# Antibody Fv designs against a BON domain-containing protein from Chloroflexota

Target sequence: MINKSRYEIRIKGNLDQRWQDWFEGLLLENQDNGEVLLSGSLDDQAALFGVLSIIRDLNLTLISVNVETIIPEEN

Starting Fv, with VH and VL each numbered sequentially: VH: QVQLEQSGAEVKKPGSSVKVSCKASGPTSRKGILSWVRQAPGQGLEWMGRIIEMIDSTNYAQKFQGRVTFTADKSTATSYMELRSLKSEDTAVYYCARKNYRGGEYGLPVWGLGTTVTVSS VL: DIVMTQSPLSLPVIPGEPASISCRSSQSLYDSIFGDLLDWYLQKPGQSPQLLIYLGSNRASGVPDRFSGSGSGTDFTLTISRVEAEDVGVYYCLQLFQVTPLTFGGGTKLEIK

The predicted pose of the binder on its target:
């Protein structure tokens, strides 16, 4: 059984779709309101830290981080 | 672990250009930032700029703006630093160093061995 | 540009004794999400720099626990609790608070007496 958290991370502006590969586990969507949404599950805090580090190093404006713990189903 | 292999030493005349290579080996992920850092003889470390190799996005220190170009060849996992209009004060060891967003470390954990560039008449 | 000032320039020590190296920045390196964006590096004679400490106080993988980083904001210290002969070299701090440029301190040469 693996516990993952689902995140929705919002950034001001937009990002080239080539950044999709940098945000492993997150879907990158440029929104009509001038925001970027990164959404999906991350394995642990190191993965989250990595995403936030990229956002900072690109000099992007972080708007919000929303989290929900996802409990995986046993098959 | 990523390893960085740099090209060999170079002797150049003033006014010419030099192109130093930095090849990543090991894991195929290129999720990180490659910095170029130089060190003149007996001097400290000087950050020259960075490249985000996946998308060819570059930022150069103001001192080198207009004289330096960073490029990447994704098919060979090799990045390049070209410094033009060389002067004697460009004599230095040139390092590539990798910033990596995996594993929780924030700094520059991986460095090439350096490439000595000597600019002399 | 953020100016990084290290002291002392040269630090002779006797093996087994402690050592401290200071790094001061021209502005705060504190980030509300990441903490202090300050690294420490060691360049041993004839070698490339190696990461010792990141984000002010975290030891990099494989770094002995005799190395520790402390301080915050503008004043940072690298401490070696018991200096060993293999610790000789030049120590540099690096600020990563700015996305560009990154700037190194001038270096501190640690020598065995």

All structures and outcomes here were computed rather than measured, and real binding may differ.

Design 1. The substitution VL F34L replaced a CDR-L1 phenylalanine that packed against target Phe49, Leu52, Ser53 and Arg56. Carrying it, the binder was predicted to bind worse than the starting design, which remained the current lead. Leucine kept only Ser53 and Arg56 of these. VL Ile33 picked up target Leu52, but VL Leu55 lost target Phe49. The smaller side chain probably covered this helical surface less fully.

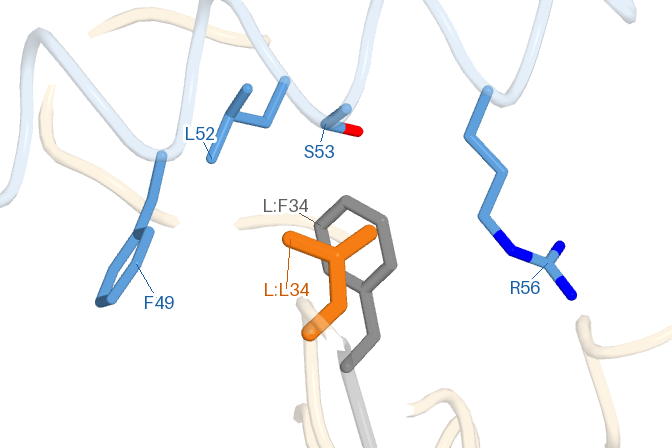
VL F34L beside target Phe49, Leu52, Ser53 and Arg56, with the old side chain gray, the new one orange and target residues blue. These views use one predicted model apiece and draw its polar contacts as dashes; the discussion ignores those that don't recur across predictions.

Design 2. VH I55L and VL L55F changed residues that rested on target Trp19 and Phe49, respectively. The pair left predicted binding about as it was and was not adopted. The new leucine reached target Trp22 as well as Trp19, while the phenylalanine made no steady contact and VH Tyr106 lost its hydrogen bond to target Asp57. Gains and losses may have cancelled.

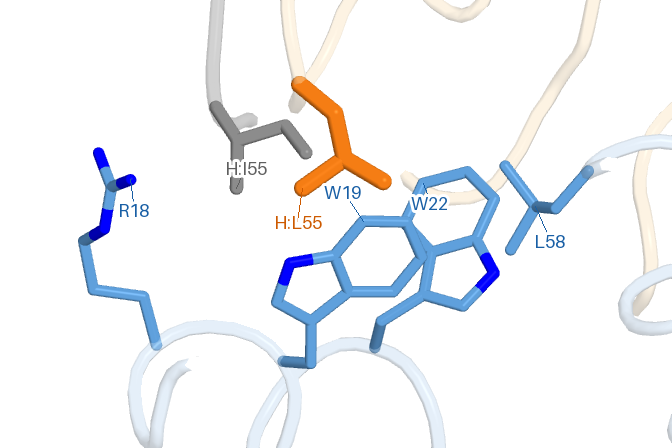
VH I55L with target Arg18, Trp19, Trp22 and Leu58.

Design 3. VH I52L altered a residue lying against target Trp19, Trp22 and Leu58. With it came VL D31W and L37M, at a salt bridge and a packing contact to target Arg56, and VL L55P, beside target Phe49. It seemed from the prediction that this variant bound far less strongly than the current lead. No reliable binding arrangement emerged, so the loss could not be traced to any one substitution.

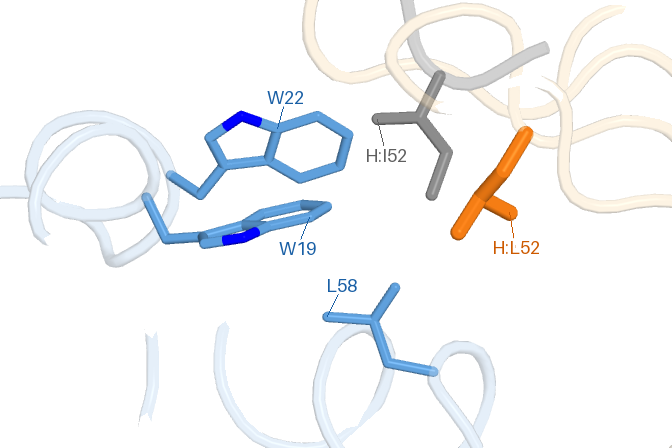
VH I52L with target Trp19, Trp22 and Leu58.

Design 4. VH I33E placed an acid where isoleucine packed on target Asp57, and VL F34Y added a hydroxyl to the ring spanning target Phe49, Leu52, Ser53 and Arg56. There was reason to expect weaker binding. The glutamate sat near the like charge of Asp57, the tyrosine touched only Arg56, and VL Leu55 lost Phe49. Repulsion, poorer packing or both could have been responsible.

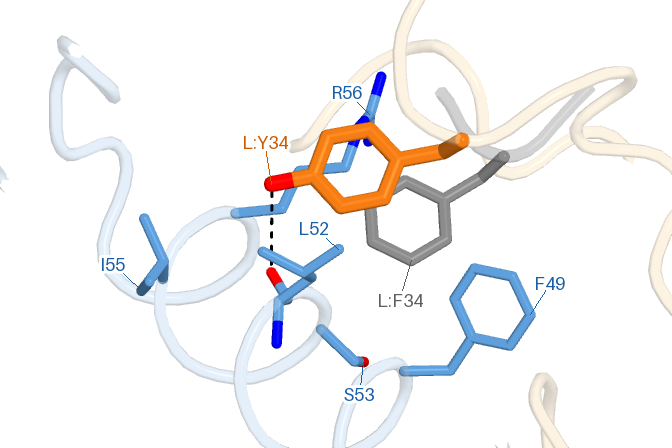
VL F34Y with target Phe49, Leu52, Ser53, Ile55 and Arg56.

Design 5. VH I33V, R50G, Y101F and Y106R changed residues surrounding target Asp57. Ile33 packed on it, Arg50 hydrogen-bonded to its backbone, and both tyrosines hydrogen-bonded to it while lying along the target helix. In this binder, the set reduced predicted binding. VH Arg106 gained a salt bridge to Asp57 and a hydrogen bond to target Ser53, but glycine made no steady contact, valine only grazed target Leu58, and phenylalanine merely packed on Asp57. The new bonds apparently could not replace the dismantled network.

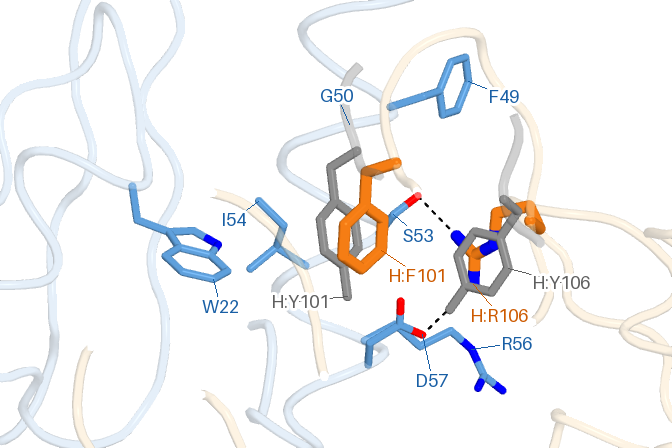
VH Y101F and Y106R with target Phe49, Ser53, Ile54, Arg56 and Asp57.

Design 6. VH M54E replaced a CDR-H2 methionine that packed on target Trp22. The predicted result was a better binder, which became the current lead. Glutamate still lay against Trp22, as its methylene groups allow, and VH Lys31 gained a hydrogen bond to that residue's backbone. The position evidently accepted a charge, although these small contact changes did not fully explain the gain.

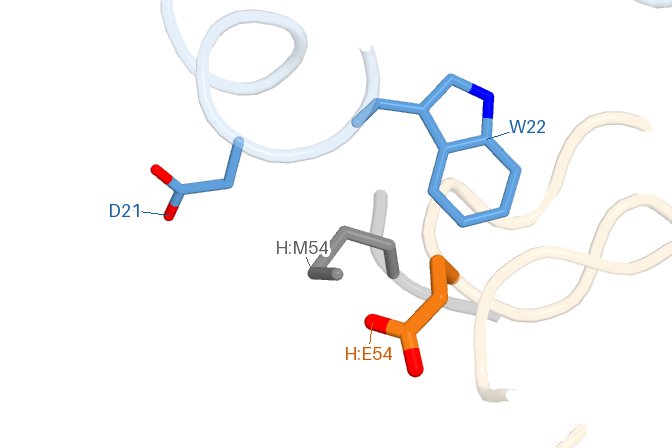
VH M54E with target Asp21 and Trp22.

Design 7. VH K31I removed the lysine that packed on target Trp22 and bonded to its backbone, while VL G56A changed a residue with no steady target contact. Carrying both, the binder was predicted to bind worse than the current lead. Isoleucine packed on target Asp21 and Trp22 without the hydrogen bond, and alanine made no steady contact. Either the fit of isoleucine or an effect of alanine on its loop may have been the cause.

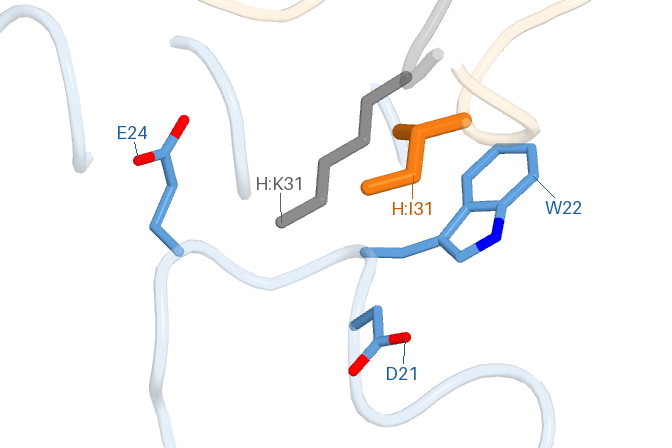
VH K31I with target Asp21, Trp22 and Glu24.

Design 8. VH K31L, at the same Trp22 contact, was combined with VH G104S and Y106H, whose original residues only brushed target Ala46 and Ser53. VL L96S changed a residue whose backbone bonded to target Arg56. These substitutions left predicted binding essentially unchanged and were not kept. Leucine packed on Trp22, histidine hydrogen-bonded to Ser53, and VL Ser96 preserved the backbone bond. VL Val99 gained packing on target Arg56 and Asp57, perhaps offsetting the loss of the salt bridge from VL Asp31 to Arg56.

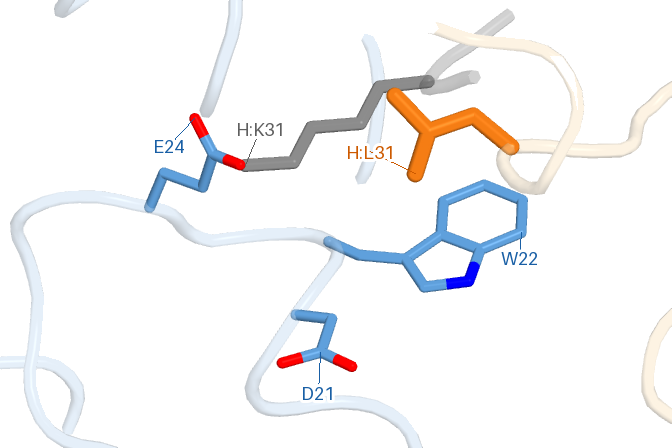
VH K31L with target Asp21, Trp22 and Glu24.

Design 9. VH G32D and G104D replaced glycines that grazed target Trp22 and Ala46. VH I33R changed the contact with target Asp57, and VL F34L the contact with target Leu52, Ser53 and Arg56. The variant appeared, in the model, to bind less strongly than the current lead. VH Arg33 and Arg50 both formed salt bridges to Asp57, but Arg50 lost its bond to the target backbone and VH Asp32 made no steady contact. Added salt bridges did not rescue the combination, and F34L, unfavorable alone in design 1, may have contributed to the loss.

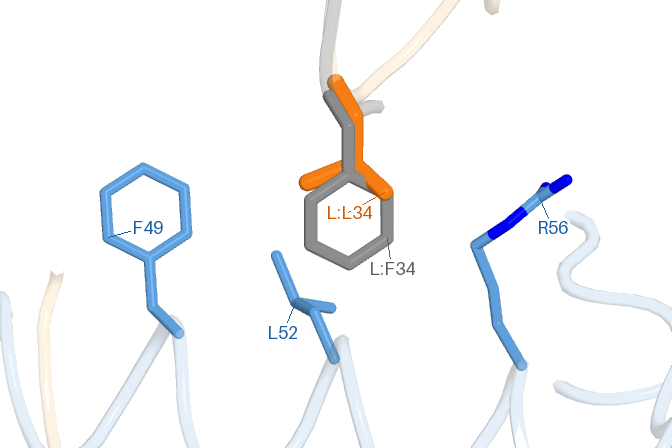
VL F34L with target Phe49, Leu52 and Arg56, the old binder superimposed on the new pose.

Design 10. VH G32N enlarged the CDR-H1 glycine at the edge of target Trp22. The model gave reason to expect weaker binding. Asparagine hardly touched Trp22 either, and neighboring VH Lys31 lost its hydrogen bond to the target backbone. A side chain of this size may have disturbed the loop while adding no useful contact.

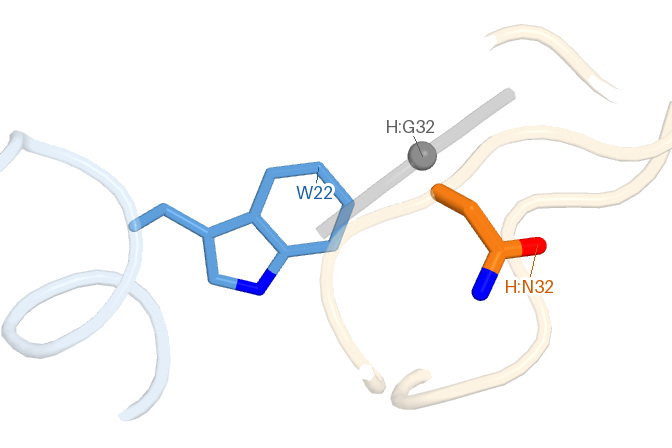
VH G32N with target Trp22.

Design 11. VH G103D replaced a CDR-H3 glycine in marginal contact with target Ala46. In this binder, the substitution did not appreciably alter predicted binding, and the current lead stood. Aspartate made no steady target contact, suggesting that its charge lay outside the interface.

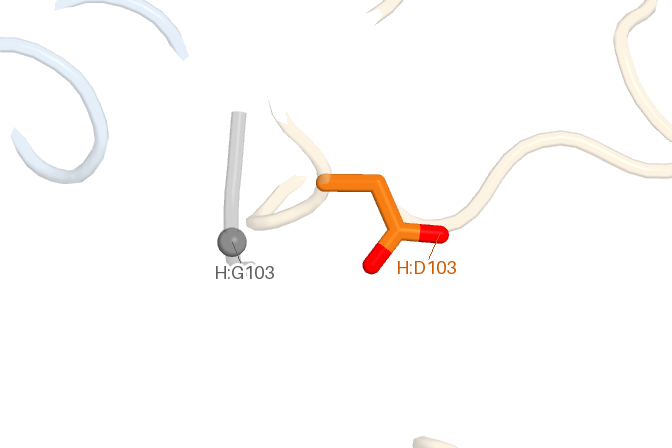
VH G103D, with no target residue near enough to be drawn.

Design 12. VL F97S removed the ring from a CDR-L3 residue whose backbone hydrogen-bonded to target Arg56. The prediction was a worse binder. That bond survived, but VL Asp31 lost its salt bridge to Arg56 and VH Lys31 its bond to the target Trp22 backbone. The ring may have supported the surrounding loops from within the antibody.

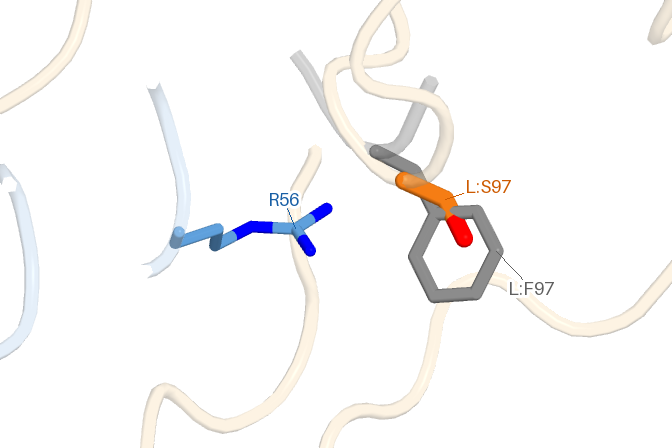
VL F97S with target Arg56.

Design 13. VH R30F, K31Y, I52Y and Y101L changed four residues in contact with target Trp22, Arg30 only faintly. Ile52 also touched target Leu58, and Tyr101 lay on target Ser53 and Ile54 and hydrogen-bonded to Asp57. Carrying these, the binder was predicted to bind far worse than the current lead. The pose shifted, and VH Tyr52 bonded to the Asp57 backbone in place of VH Arg50. Leucine at VH 101 lost Ser53, Ile54 and the hydrogen bond. The added rings may have been too bulky for the original fit.

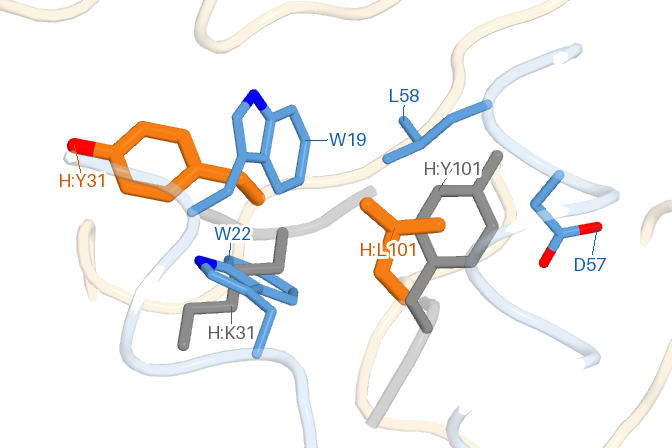
VH Y101L and K31Y with target Trp19, Trp22, Asp57 and Leu58, the old binder superimposed on the new pose.

Design 14. VH Y101L, at the tyrosine linking target Trp22, Ser53, Ile54 and Asp57, was paired with VH G103M, near target Ala46. The two CDR-H3 substitutions weakened predicted binding. Methionine reached target Ala47 and Gly50, but leucine kept only its packing on Trp22 and Asp57, and VL Asp31 and Leu96 lost their bonds to target Arg56. Loss of the tyrosine's ring and hydroxyl was a plausible cause, though it was not tested alone.

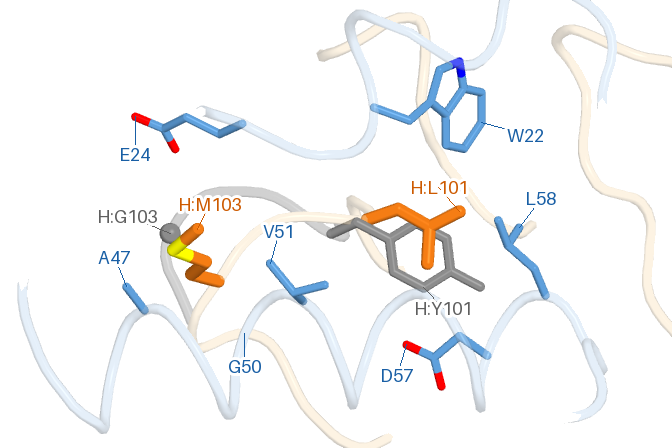
VH Y101L and G103M with target Trp22, Ala47, Gly50 and Asp57, the old binder superimposed on the new pose.

Design 15. VL L37K replaced a leucine that packed against target Arg56. It seemed from the computation that the variant bound far less strongly than the current lead. Lysine still packed there but brought a positive charge close to the arginine. Repulsion probably outweighed the packing gained elsewhere.

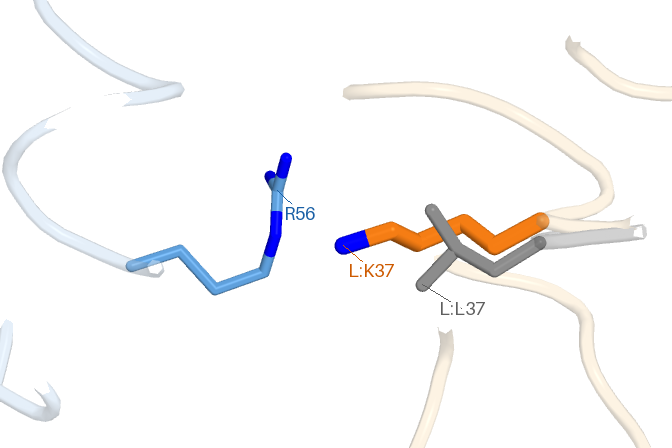
VL L37K with target Arg56.

Design 16. VH G32S changed the glycine skirting target Trp22, and VH I55D the isoleucine on target Trp19. There was reason to expect stronger binding, and this design became the current lead. Serine barely met Trp22 and aspartate stayed on Trp19, while VH Glu54 gained packing on target Arg18 and Trp19. VH Lys31 traded its bond to the Trp22 backbone for packing on target Asp21. A more acidic CDR-H2 may have suited the nearby Arg18, but neither substitution could be credited separately.

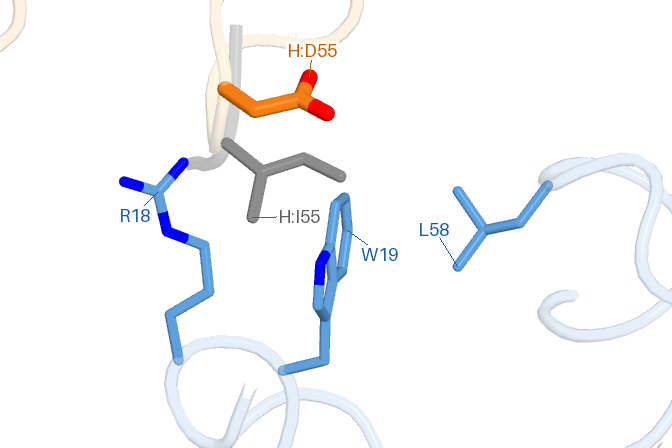
VH I55D with target Arg18, Trp19 and Leu58.

Design 17. VL D31A removed the carboxylate that formed a salt bridge with target Arg56. In this binder, it sharply reduced predicted binding. Alanine made no steady contact, VH Tyr106 lost its hold on target Asp57, and VL Phe34 lost target Phe49. Since design 8 had tolerated losing the bridge with the aspartate still present, this residue probably also helped organize its surroundings.

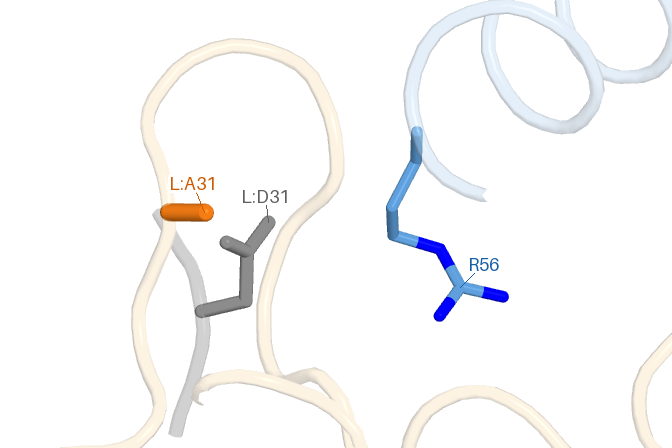
VL D31A with target Arg56.

Design 18. VH R30N and K31V changed an arginine that grazed target Trp22 and a lysine that packed on Asp21 and Trp22 and bonded to the Asp21 backbone. VL L96S altered a backbone partner of target Arg56, and VL Q98E a residue without steady contact. The predicted outcome was a better binder, and all four were kept. Valine packed on Trp22, with asparagine barely touching the target. Arg56 lost its bridge to VL Asp31 but kept the bond from VL Ser96, and gained a hydrogen bond from VH Tyr106, packing from VL Val99 and slight contact with VL Glu98. This rearrangement may have supplied the gain.

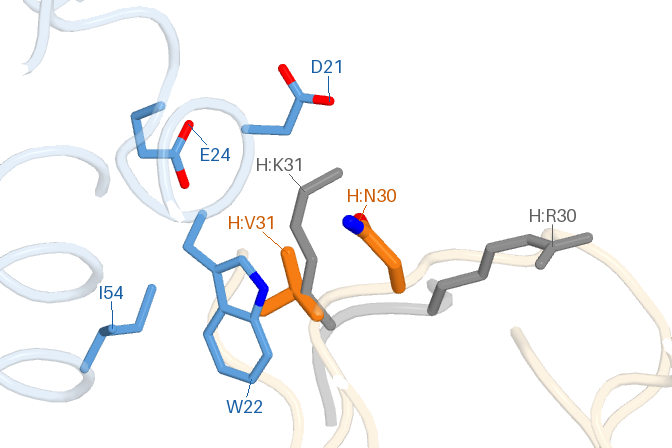
VH K31V and R30N with target Asp21, Trp22, Glu24 and Ile54.

Design 18 was the best overall, with a confidently modelled interface and far better predicted binding than the start. It carried VH R30N, K31V, G32S, M54E and I55D, and VL L96S and Q98E.

Final sequence: VH: QVQLEQSGAEVKKPGSSVKVSCKASGPTSNVSILSWVRQAPGQGLEWMGRIIEEDDSTNYAQKFQGRVTFTADKSTATSYMELRSLKSEDTAVYYCARKNYRGGEYGLPVWGLGTTVTVSS VL: DIVMTQSPLSLPVIPGEPASISCRSSQSLYDSIFGDLLDWYLQKPGQSPQLLIYLGSNRASGVPDRFSGSGSGTDFTLTISRVEAEDVGVYYCLQSFEVTPLTFGGGTKLEIK

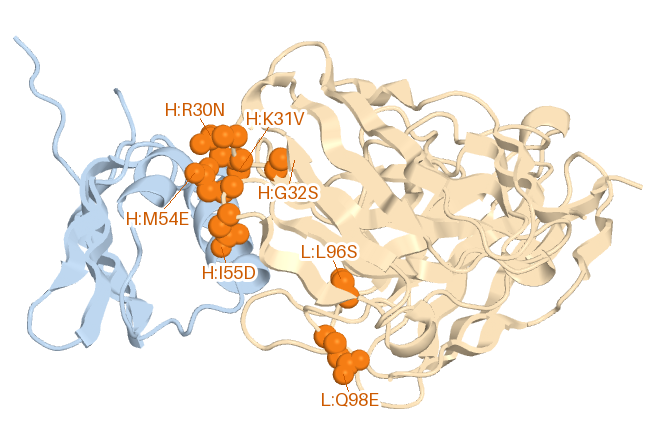
The final complex, with the target pale blue, the binder pale orange and side chains differing from the start as orange spheres.

The predictions favored a binder that grips target Arg56 and Asp57 with complementary chemistry. Asp57 took a salt bridge from VH Lys99 and hydrogen bonds from VH Tyr101, Tyr106 and, at its backbone, Arg50. Arg56 suited neutral packing from VL Leu37 and Val99, backbone bonds from VL 96 and 97, and an aspartate at VL 31, even without a persistent salt bridge. Phenylalanine was preferred at VL 34, across target Phe49 and Leu52, and at VL 97.

On the neighboring helix, target Trp19 and Trp22 were met by compact hydrophobic side chains, VH Ile52 on both and VH Val31 and Ile33 on Trp22. Acids at VH 54 and 55 suited the edge of this patch, where Glu54 finally formed a salt bridge with target Arg18.

The predictions argued most clearly against a positive charge at VL 37, removal of VL Asp31, smaller residues at VL 34 or 97, and asparagine at VH 32. Less certainly, because they were tried only in combinations, they disfavored a charge at VH 33 and replacement of VH Ile52 or Tyr101.